Q: Which surface of the target does this binder cover? The target is an RNA-binding protein from Bacteroidota, possibly one domain of it, and the binder is an antibody Fv, numbered here sequentially along each chain.
Target: MRVDKFIWCVRFFKTRSLAGEQVRGGKVLLAGLPVKSSRDIKSGDCITIKRHGFDQLYEVLSIPKSRIGAKLVEDYVVNRTPQEELDKEEFLKLARNITRQKGLGRPTKKDRRDIEGFSDS
Starting heavy and light chains: VH: EVQLQESGPSLVKPSQTLSLTCSVTGDSESGGSWNWIRKFPGNKLEYMGYISYSGDTYYNPSLKSRISITRDTSKNQYYLQLNSVTTEDTATYYCARSGRYRIIKYWGQGTTLTVSS VL: DVLMTQTPLSLPVSLGDQASISCRSSQSLLIDGFEIFLEWYLQKPGQSPKLLIYKTSNRASGVPDRFSGSGSGTDFTLKISRVEAEDLGVYYCFQDFMMRYTFGAGTKLELK

Computed backbone of the complex, before any changes:
Amino acid sequence: MRVDKFIWCVRFFKTRSLAGEQVRGGKVLLAGLPVKSSRDIKSGDCITIKRHGFDQLYEVLSIPKSRIGAKLVEDYVVNRTPQEELDKEEFLKLARNITRQKGLGRPTKKDRRDIEGFSDS
Amino acid sequence: EVQLQESGPSLVKPSQTLSLTCSVTGDSESGGSWNWIRKFPGNKLEYMGYISYSGDTYYNPSLKSRISITRDTSKNQYYLQLNSVTTEDTATYYCARSGRYRIIKYWGQGTTLTVSS
Amino acid sequence: DVLMTQTPLSLPVSLGDQASISCRSSQSLLIDGFEIFLEWYLQKPGQSPKLLIYKTSNRASGVPDRFSGSGSGTDFTLKISRVEAEDLGVYYCFQDFMMRYTFGAGTKLELK
């Protein structure tokens, strides 16, 4: 399965088009290097997703046939994100909530999530 | 909280199939897996395999020809079968629950199984 | 194969001593500069194994702060700052990277 399809199938991005854009933008790494959209993903591959202000790291367990439900994601990938990066993500979520509550005006937290297409949990 | 309990025979003859049941209560974890681990005499632990939340299985290559892990989700029960046992399969058998990040967090009490004539 | 070499295999102590247990992997547990996780388990006499440390250095819920985990790459350490009687038992390191699920051989922490 191509990496651009795979990262959409496991719900790292909301749409196939967004997933492709992130790969072309150098935001998806395999073994530390930007990957071509056509690169086949296999079990044991390790994928870095570069988000705004933090990185996520996943190990591939298996390849889905199609886009899977959110409850099934952990059957296909293991979240290997270091605690330091998880803490950055939590801090940025907290900072966005404070900014939104104070009305400091910018793209909404929803708009940023929709563009990035990743699930918080 | 998650609780796991192993059950099955305490004695099996060589060449037979070992069959164990893991009964699970209080499991509110989403995703992850149900794992089987055994402890040999002398305290060595061996990871045997898992069945995931989606029903996918993994088996330790050293056991792959002999092991089967299945489940009944309606009963919250998870099953281990080990074929063609020998005295080297004498061990305490544990089922264990992995949660978030696939970290093994909850362990059953263990059941000791002896393979002997 | 990823081998986990755990030393010492037996660690006799007096109560109040500092204890240190080493775990070495035959391969680096790094991806792309990120640490791949190592877990530590304790099996007390007559009990099942319990999670002590996850992600190399994070204490599991209810684990006292006298326990600390550290390390990177191939070399990992569990330290107990002051051993108490409830700490006696067998300690195991564990890794699951690259679908390789490996325990160390165990370290028995016991009274002198």

A: It covers a patch built from a helix, neighbouring strands and the loops between them. The heavy-chain sits over the helix: Tyr53 packs against target Leu72, Ser54 contacts Asp75 and hydrogen-bonds to it through its backbone, Tyr101 lies on Asn79, and Arg102 reaches Leu61, Val78 and the backbone of Glu74. The light-chain takes the strand side, where Ile31, Phe34 and Phe97 meet Cys46, Leu57 and Glu59, while Asp96 pairs with Arg80. All structures and rankings discussed here come from computation, not from experiment, so whether any design truly binds is unknown.

Q: Take the first design, with heavy-chain G32H and light-chain N58T. What do those positions do beforehand, and how does it rank?

A: Gly32, in CDR-H1, only grazes target Asp75, and Asn58, in CDR-L2, has no steady contact. The design ranks far worse, so the starting design remains the current lead. The model finds no dependable placement for either new residue. Histidine may be too bulky where glycine had no side chain, but the two substitutions are not separated.

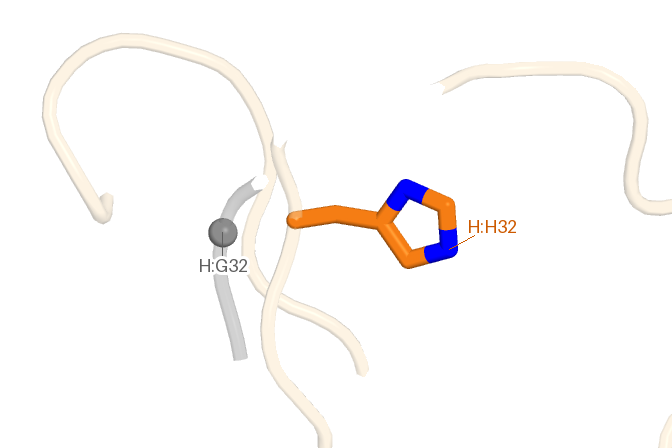
Heavy-chain G32H, with the old side chain in gray and the new one in orange; target residues would be blue, but none is close enough to be drawn. Only one of the repeated predictions is pictured each time, with dashes for its possible hydrogen bonds; the description keeps to bonds found in a majority of the models.

Q: What about light-chain F34H together with light-chain F97Y?

A: Phe34, in CDR-L1, packs on target Leu57; Phe97, in CDR-L3, covers Cys46 and Glu59. This pair ranks far worse and is not kept. Its predicted pose is too uncertain to read new contacts from. Histidine is more polar than phenylalanine, which may suit Leu57 less well, though the tyrosine could equally share the blame.

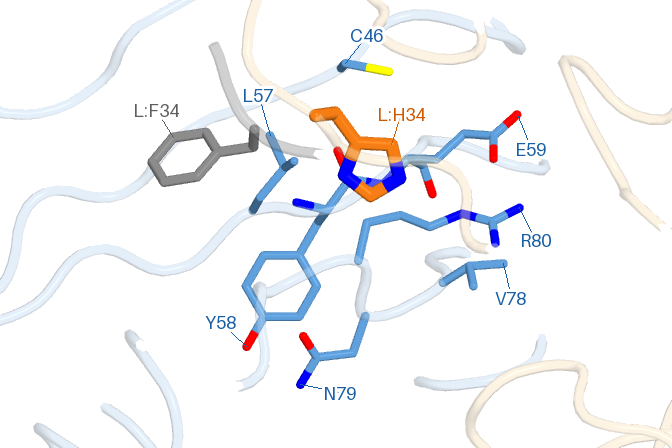
Light-chain F34H laid onto the earlier design's pose, near target Cys46, Leu57, Tyr58, Glu59, Val78, Asn79 and Arg80.

Q: Next come light-chain I31F and light-chain K55Y. What changes?

A: Ile31, in CDR-L1, rests on target Cys46, whereas Lys55, in CDR-L2, holds nothing steadily. Again the design ranks far worse, and the current lead stands. No trustworthy pose emerges. The larger phenylalanine ring might crowd the space beside Cys46, but nothing here isolates it from the change at 55.

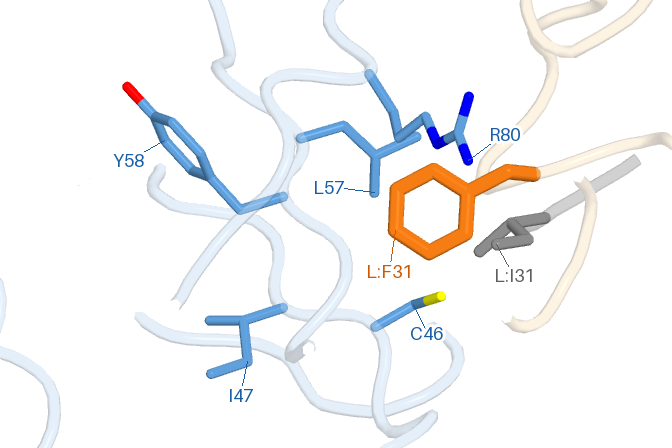
Light-chain I31F laid onto the earlier design's pose, with target Cys46, Ile47, Leu57, Tyr58 and Arg80.

Q: Now heavy-chain Y53K with light-chain K55H?

A: Tyr53, in CDR-H2, packs on target Leu72, and Lys55 still lacks a steady partner. Predicted rank: far worse, with the current lead unchanged. Since the model cannot place this variant with confidence, the contacts offer no explanation, and either substitution could be responsible.

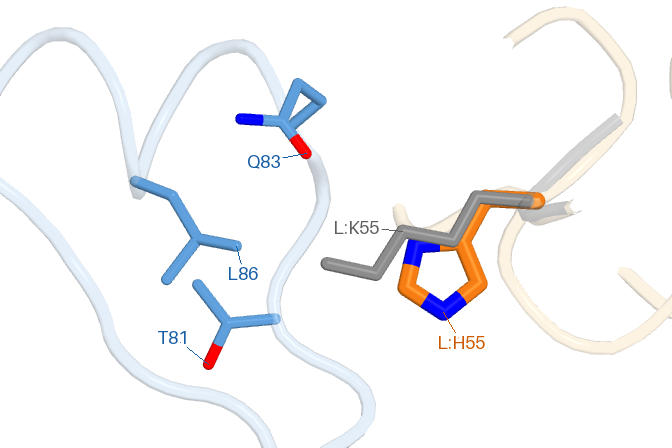
Light-chain K55H laid onto the earlier design's pose, with target Thr81, Gln83 and Leu86.

Q: And heavy-chain Y50D paired with light-chain F34L?

A: Tyr50, in CDR-H2, lightly brushes target Leu61, while Phe34 packs on Leu57. The design ranks far worse and is dropped. Its modelled interface is not reliable enough to describe. One plausible factor is the aspartate, whose charge is poorly matched to greasy Leu61; the loss of an aromatic ring at 34 is tangled up with it.

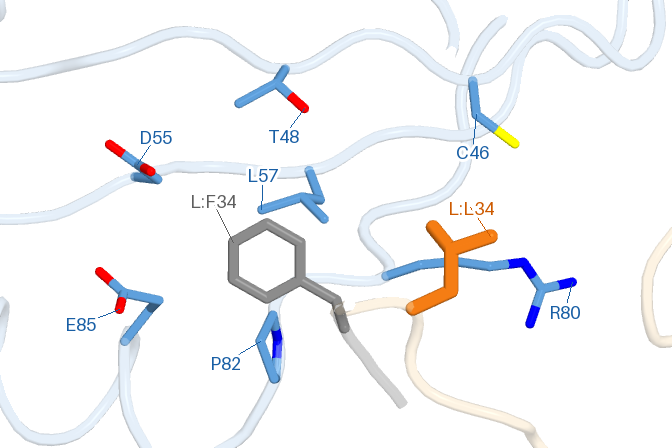
Light-chain F34L, with target Cys46, Thr48, Asp55, Leu57, Arg80, Pro82 and Glu85.

Q: What do two tryptophans do, heavy-chain Y101W and light-chain F97W?

A: Tyr101, in CDR-H3, packs on target Asn79; Phe97 packs on Cys46 and Glu59. Together they rank about level with the current lead, which is retained. Trp101 keeps Asn79 and adds Leu86, but Trp97 has only loose contact with Glu59 and Arg80. Perhaps the wider ring's gain at 101 offsets the looser fit at 97.

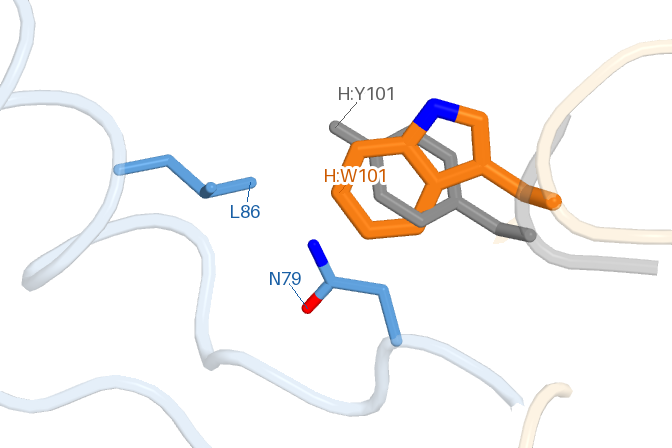
Heavy-chain Y101W, beside target Asn79 and Leu86.

Q: Consider heavy-chain G31D and light-chain D96N. What is at stake?

A: Gly31, in CDR-H1, just touches target Lys71. Asp96, in CDR-L3, does more: it forms a salt bridge with Arg80 and a backbone hydrogen bond to the same residue. The design ranks far worse, leaving the current lead in place, and no confident new contacts can be given. Asparagine is neutral, so it cannot keep the salt bridge, a likely but unproven cause given the second substitution.

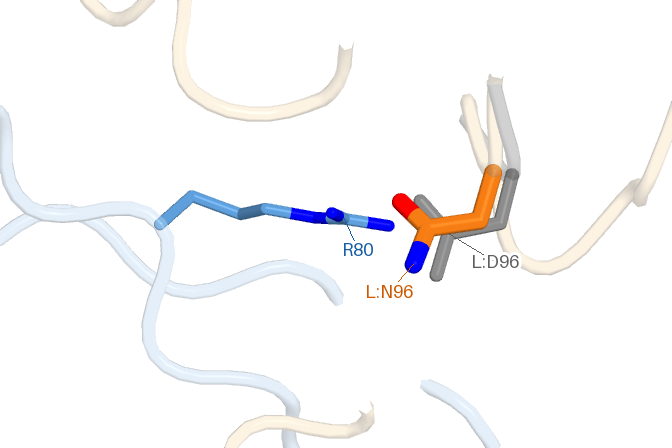
Light-chain D96N laid onto the earlier design's pose, with target Arg80.

Q: Heavy-chain Y53R is tried alone. How does arginine compare with the tyrosine on Leu72?

A: It ranks about the same, and the current lead keeps its tyrosine. Arg53 makes only light contact with target Lys71, Leu72 and Asp75. Its positive charge should be drawn to Asp75 but repelled by Lys71, which may be why the swap is neutral.

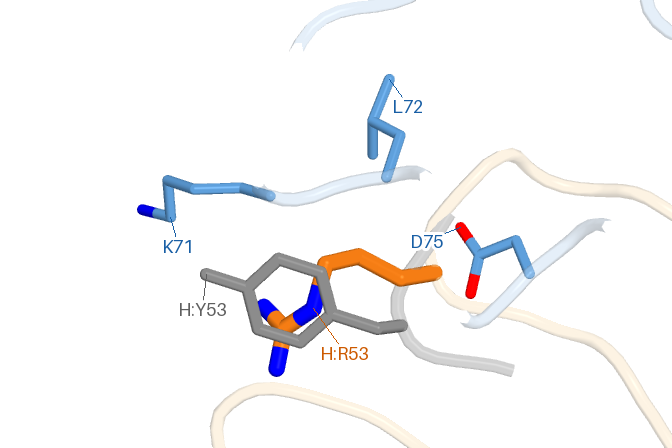
Heavy-chain Y53R, with target Lys71, Leu72 and Asp75.

Q: What of heavy-chain R102G with light-chain M99F?

A: Arg102, in CDR-H3, packs on target Leu61 and Val78, and its side chain hydrogen-bonds to the backbone of Glu74. Met99, in CDR-L3, also packs on Leu61. This design ranks far worse and is set aside, with no settled pose to examine. A stiff phenylalanine ring may fit beside Leu61 less easily than flexible methionine, but the loss of the arginine cannot be ruled out.

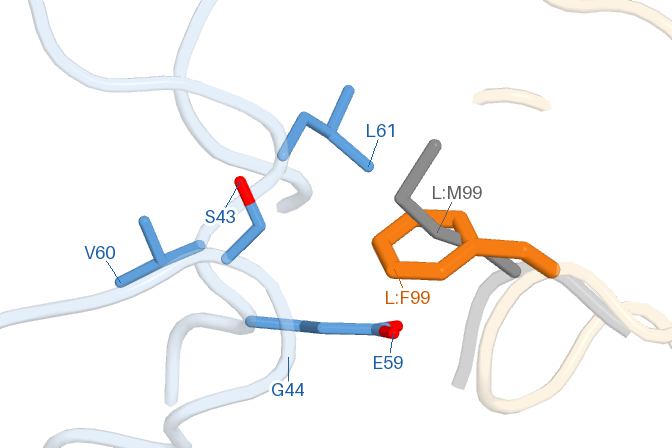
Light-chain M99F laid onto the earlier design's pose, with target Ser43, Gly44, Glu59, Val60 and Leu61.

Q: Heavy-chain G31S and light-chain I36T come next. What did those residues do?

A: Gly31 barely meets target Lys71, and Ile36, in CDR-L1, has no steady contact. The design ranks better and becomes the current lead. Ser31 now packs on Glu74 and hydrogen-bonds to it; Thr36 still touches nothing steadily. Elsewhere, light-chain Glu35 gains contact with Arg80, including a backbone-to-backbone hydrogen bond, while Ile31 leaves Cys46 and Asp96 comes uncomfortably near like-charged Glu59. Serine's polar side chain plausibly helps near Glu74, but the threonine's share is unknown.

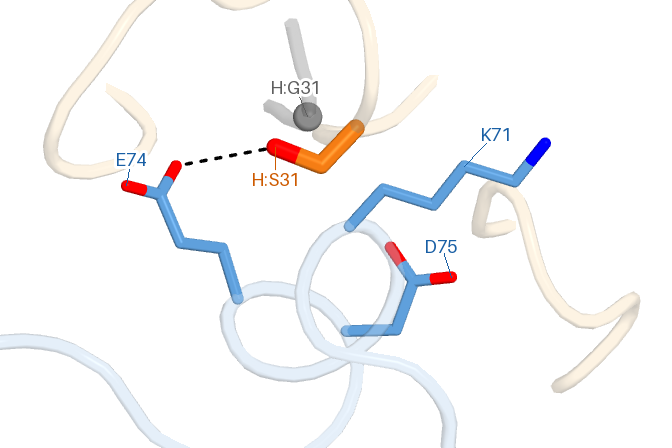
Heavy-chain G31S, with target Lys71, Glu74 and Asp75.

Q: On that lead, heavy-chain Y53N is tested alone. What does Tyr53 hold now?

A: It packs on target Leu72 and Asp75, with a backbone hydrogen bond to Asp75. The asparagine design ranks better and takes over as the current lead. Oddly, Asn53 only skims Asp75, and Ser31 loses its hydrogen bond to Glu74. The visible contacts therefore do not explain the predicted gain.

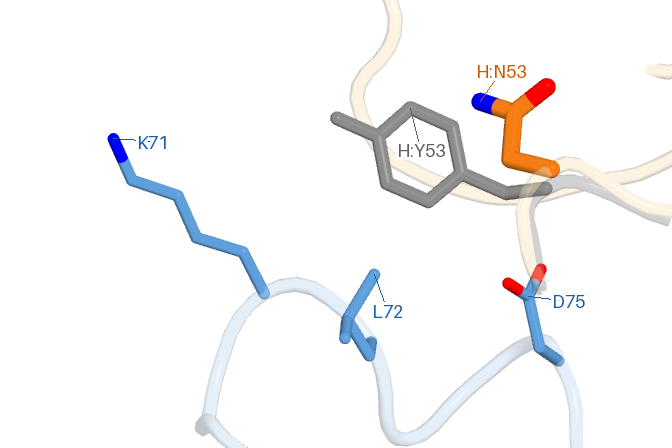
Heavy-chain Y53N, with target Lys71, Leu72 and Asp75.

Q: Two tyrosines follow, light-chain F34Y and light-chain M99Y. What were the old side chains doing?

A: Phe34 packs on target Cys46, Leu57, Tyr58 and Arg80. Met99 packs on Leu61, and its backbone hydrogen-bonds to Glu59. The pair ranks far worse, so the current lead holds. Yet Tyr34 keeps its neighbours and adds a hydrogen bond to the backbone of Ile47, Tyr99 reaches Ser43 and Gly44 while keeping its earlier contacts, and heavy-chain Ser31 regains its bond to Glu74. Contacts alone do not account for this drop.

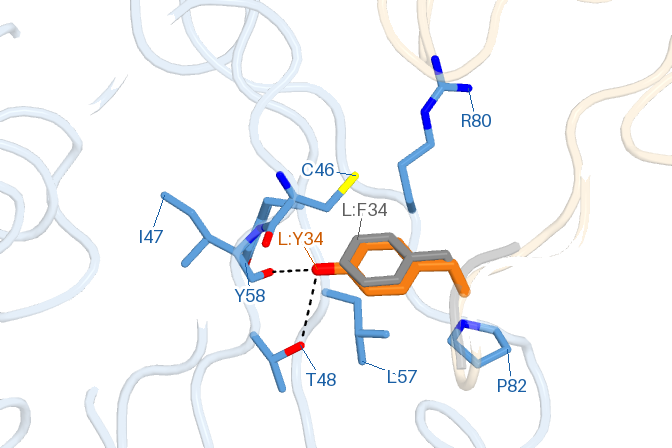
Light-chain F34Y, with target Cys46, Ile47, Thr48, Leu57, Tyr58, Arg80 and Pro82.

Q: What if heavy-chain S31G and R102G both go in?

A: Ser31 packs on target Glu74. Arg102 packs on Leu61 and Val78, and its side chain hydrogen-bonds to the backbone of Glu74 and Asp75. The design ranks worse and is not adopted. Gly31 lightly touches Glu74 and Asp75, Gly102 scarcely meets Val78, and light-chain Met99 picks up Ser43. Two glycines may leave the loops too flexible, though their separate effects are unresolved.

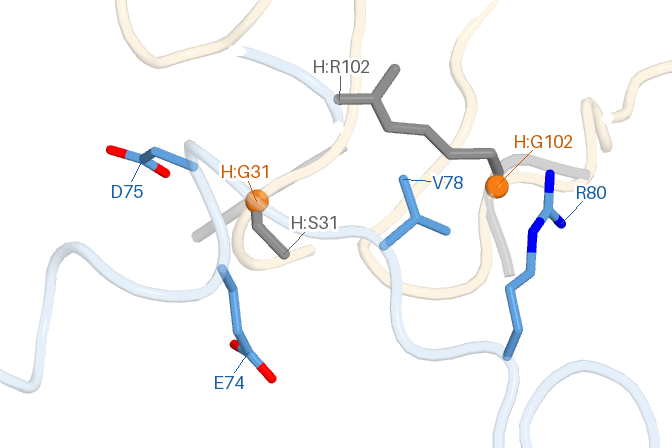
Heavy-chain R102G and S31G, with the old binder laid onto the new pose, near target Glu74, Asp75, Val78 and Arg80.

Q: Then heavy-chain Y101I with light-chain G33Y?

A: Tyr101 packs on target Asn79; Gly33, in CDR-L1, makes slight contact with Leu57 and Pro82. The design ranks far worse, and the current lead is unchanged. Ile101 finds no steady partner, while Tyr33 adds only a faint touch on Arg80. Met99 gains Ser43, but Arg102 drops Val78, and light-chain Glu35 and Phe37 no longer pack on Arg80. A bulky tyrosine replacing glycine may disturb the light-chain loop, but this pair cannot settle that.

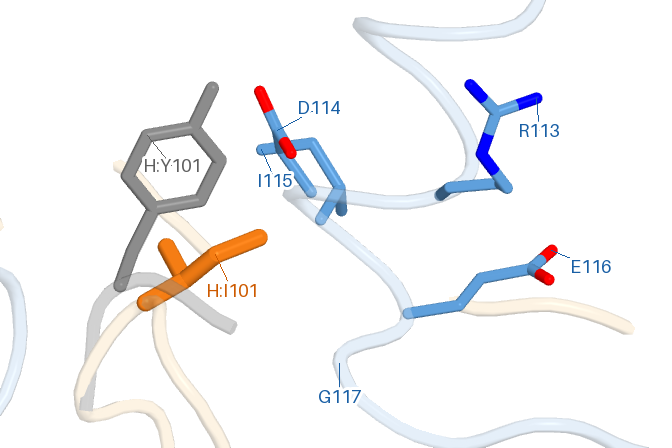
Heavy-chain Y101I, with the old binder laid onto the new pose, near target Arg113, Asp114, Ile115, Glu116 and Gly117.

Q: Light-chain D32G is a single substitution. Does that residue matter, given how little it touches?

A: Asp32, in CDR-L1, merely grazes target Leu57. Even so, the glycine design ranks worse, and the aspartate stays in the current lead. Gly32 has no steady contact, and nearby Glu35 loses both its packing on Arg80 and its backbone hydrogen bond there, although heavy-chain Ser31 regains Glu74. Glycine's flexibility may loosen the loop that presents Glu35.

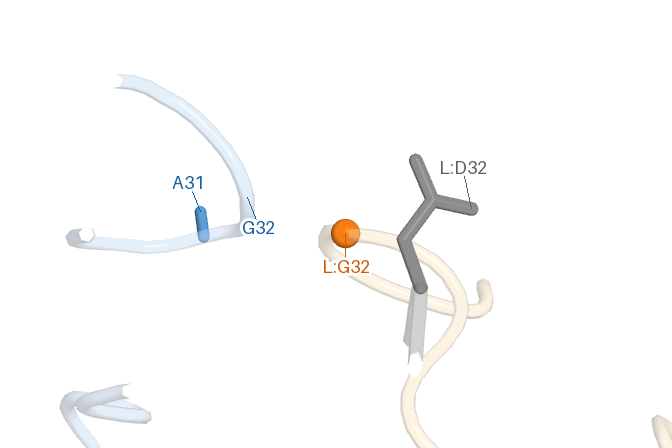
Light-chain D32G, with the old binder laid onto the new pose, near target Ala31 and Gly32.

Q: And heavy-chain Y101I by itself?

A: The starting point is the same tyrosine packed on target Asn79. Alone, the isoleucine ranks worse, and Tyr101 is retained. Ile101 packs on Gly117 instead, and Arg100 moves onto Glu74. Isoleucine lacks the aromatic ring that both tyrosine and tryptophan bring to Asn79, a likely reason for the loss.

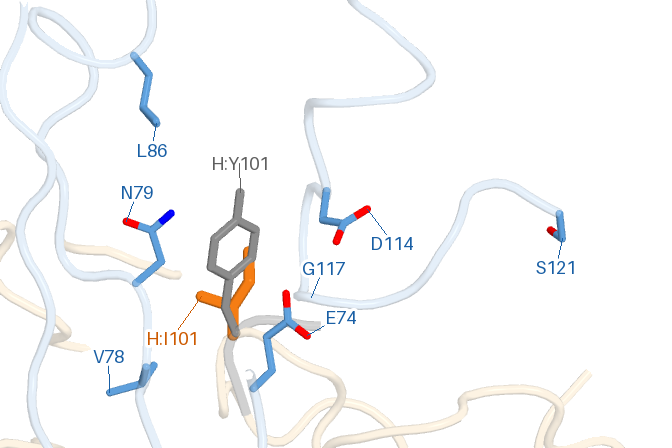
Heavy-chain Y101I, with target Glu74, Val78, Asn79, Leu86, Asp114, Gly117 and Ser121.

Q: Now heavy-chain R100K and R102N, both in CDR-H3. What would they replace?

A: Arg100 barely touches target Phe118. Arg102 packs on Leu61 and Val78, with side-chain hydrogen bonds to the backbone of Glu74 and Asp75. The design ranks better and becomes the current lead. Lys100 has no steady contact and Asn102 only brushes Leu61 and Val78. Ser31 regains its hydrogen bond to Glu74 and Met99 gains Ser43, but Asp96 loses its salt bridge with Arg80. This mixed exchange does not clearly explain the improvement, nor show which substitution drives it.

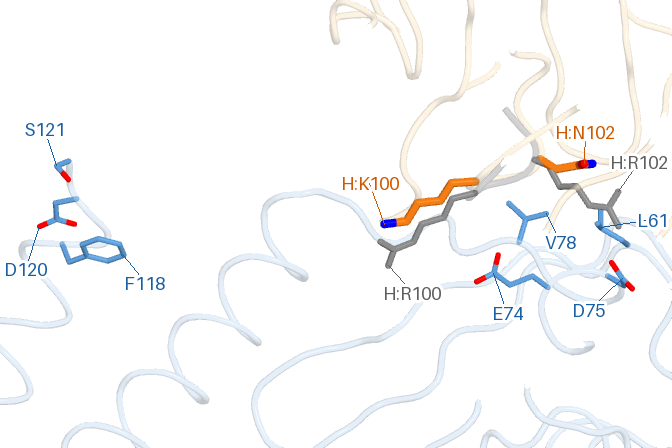
Heavy-chain R102N and R100K, with target Leu61, Glu74, Asp75, Val78, Phe118, Asp120 and Ser121.

Q: Which design finishes as the overall best?

A: That last one, carrying heavy-chain G31S, Y53N, R100K and R102N plus light-chain I36T. It ranks far better than the start, and its predicted interface is moderately confident.
Final heavy and light chains: VH: EVQLQESGPSLVKPSQTLSLTCSVTGDSESSGSWNWIRKFPGNKLEYMGYISNSGDTYYNPSLKSRISITRDTSKNQYYLQLNSVTTEDTATYYCARSGKYNIIKYWGQGTTLTVSS VL: DVLMTQTPLSLPVSLGDQASISCRSSQSLLIDGFETFLEWYLQKPGQSPKLLIYKTSNRASGVPDRFSGSGSGTDFTLKISRVEAEDLGVYYCFQDFMMRYTFGAGTKLELK

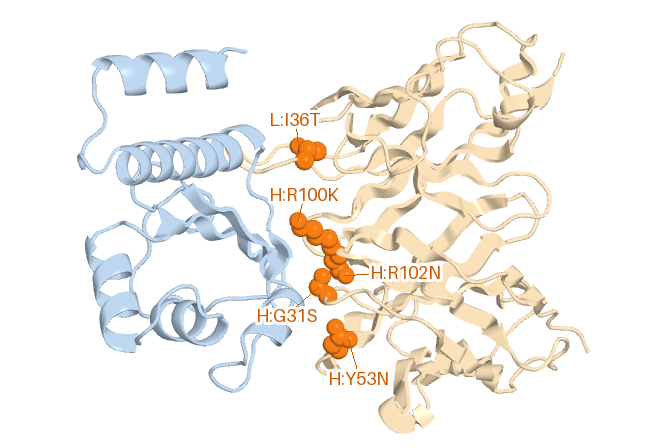
The whole final complex, with the target in pale blue, the binder in pale orange, and the side chains that differ from the start as orange spheres.

Q: So what does this target want from a binder?

A: On the helix side, the predictions favor small polar heavy-chain residues: Ser31 by Glu74, Ser52 and Ser54 by Asp75, and Asn53 close by. Asp56 also hydrogen-bonds to Ser62. The case for Asn53 is the cleanest, since it was tested alone; Ser31 arrived with another change. Position 101 wants an aromatic ring against Asn79, because isoleucine alone ranks worse. At 102, asparagine is favored only as part of a pair, and both glycine designs fall short.

On the strand side, the safest choice is to keep Phe34 over Cys46 and Leu57, and Met99 near Leu61, although every replacement there was tested alongside another. Phe97 may tolerate tryptophan. Around Arg80, keep Glu35, Phe37 and Asp96, and keep Asp32, whose loss alone ranks worse. Avoid extra bulk at heavy-chain Gly32 or light-chain Gly33 unless it is tested singly. Above all, contact alone is a poor guide here: some favored substitutions touch less than the residues they replace.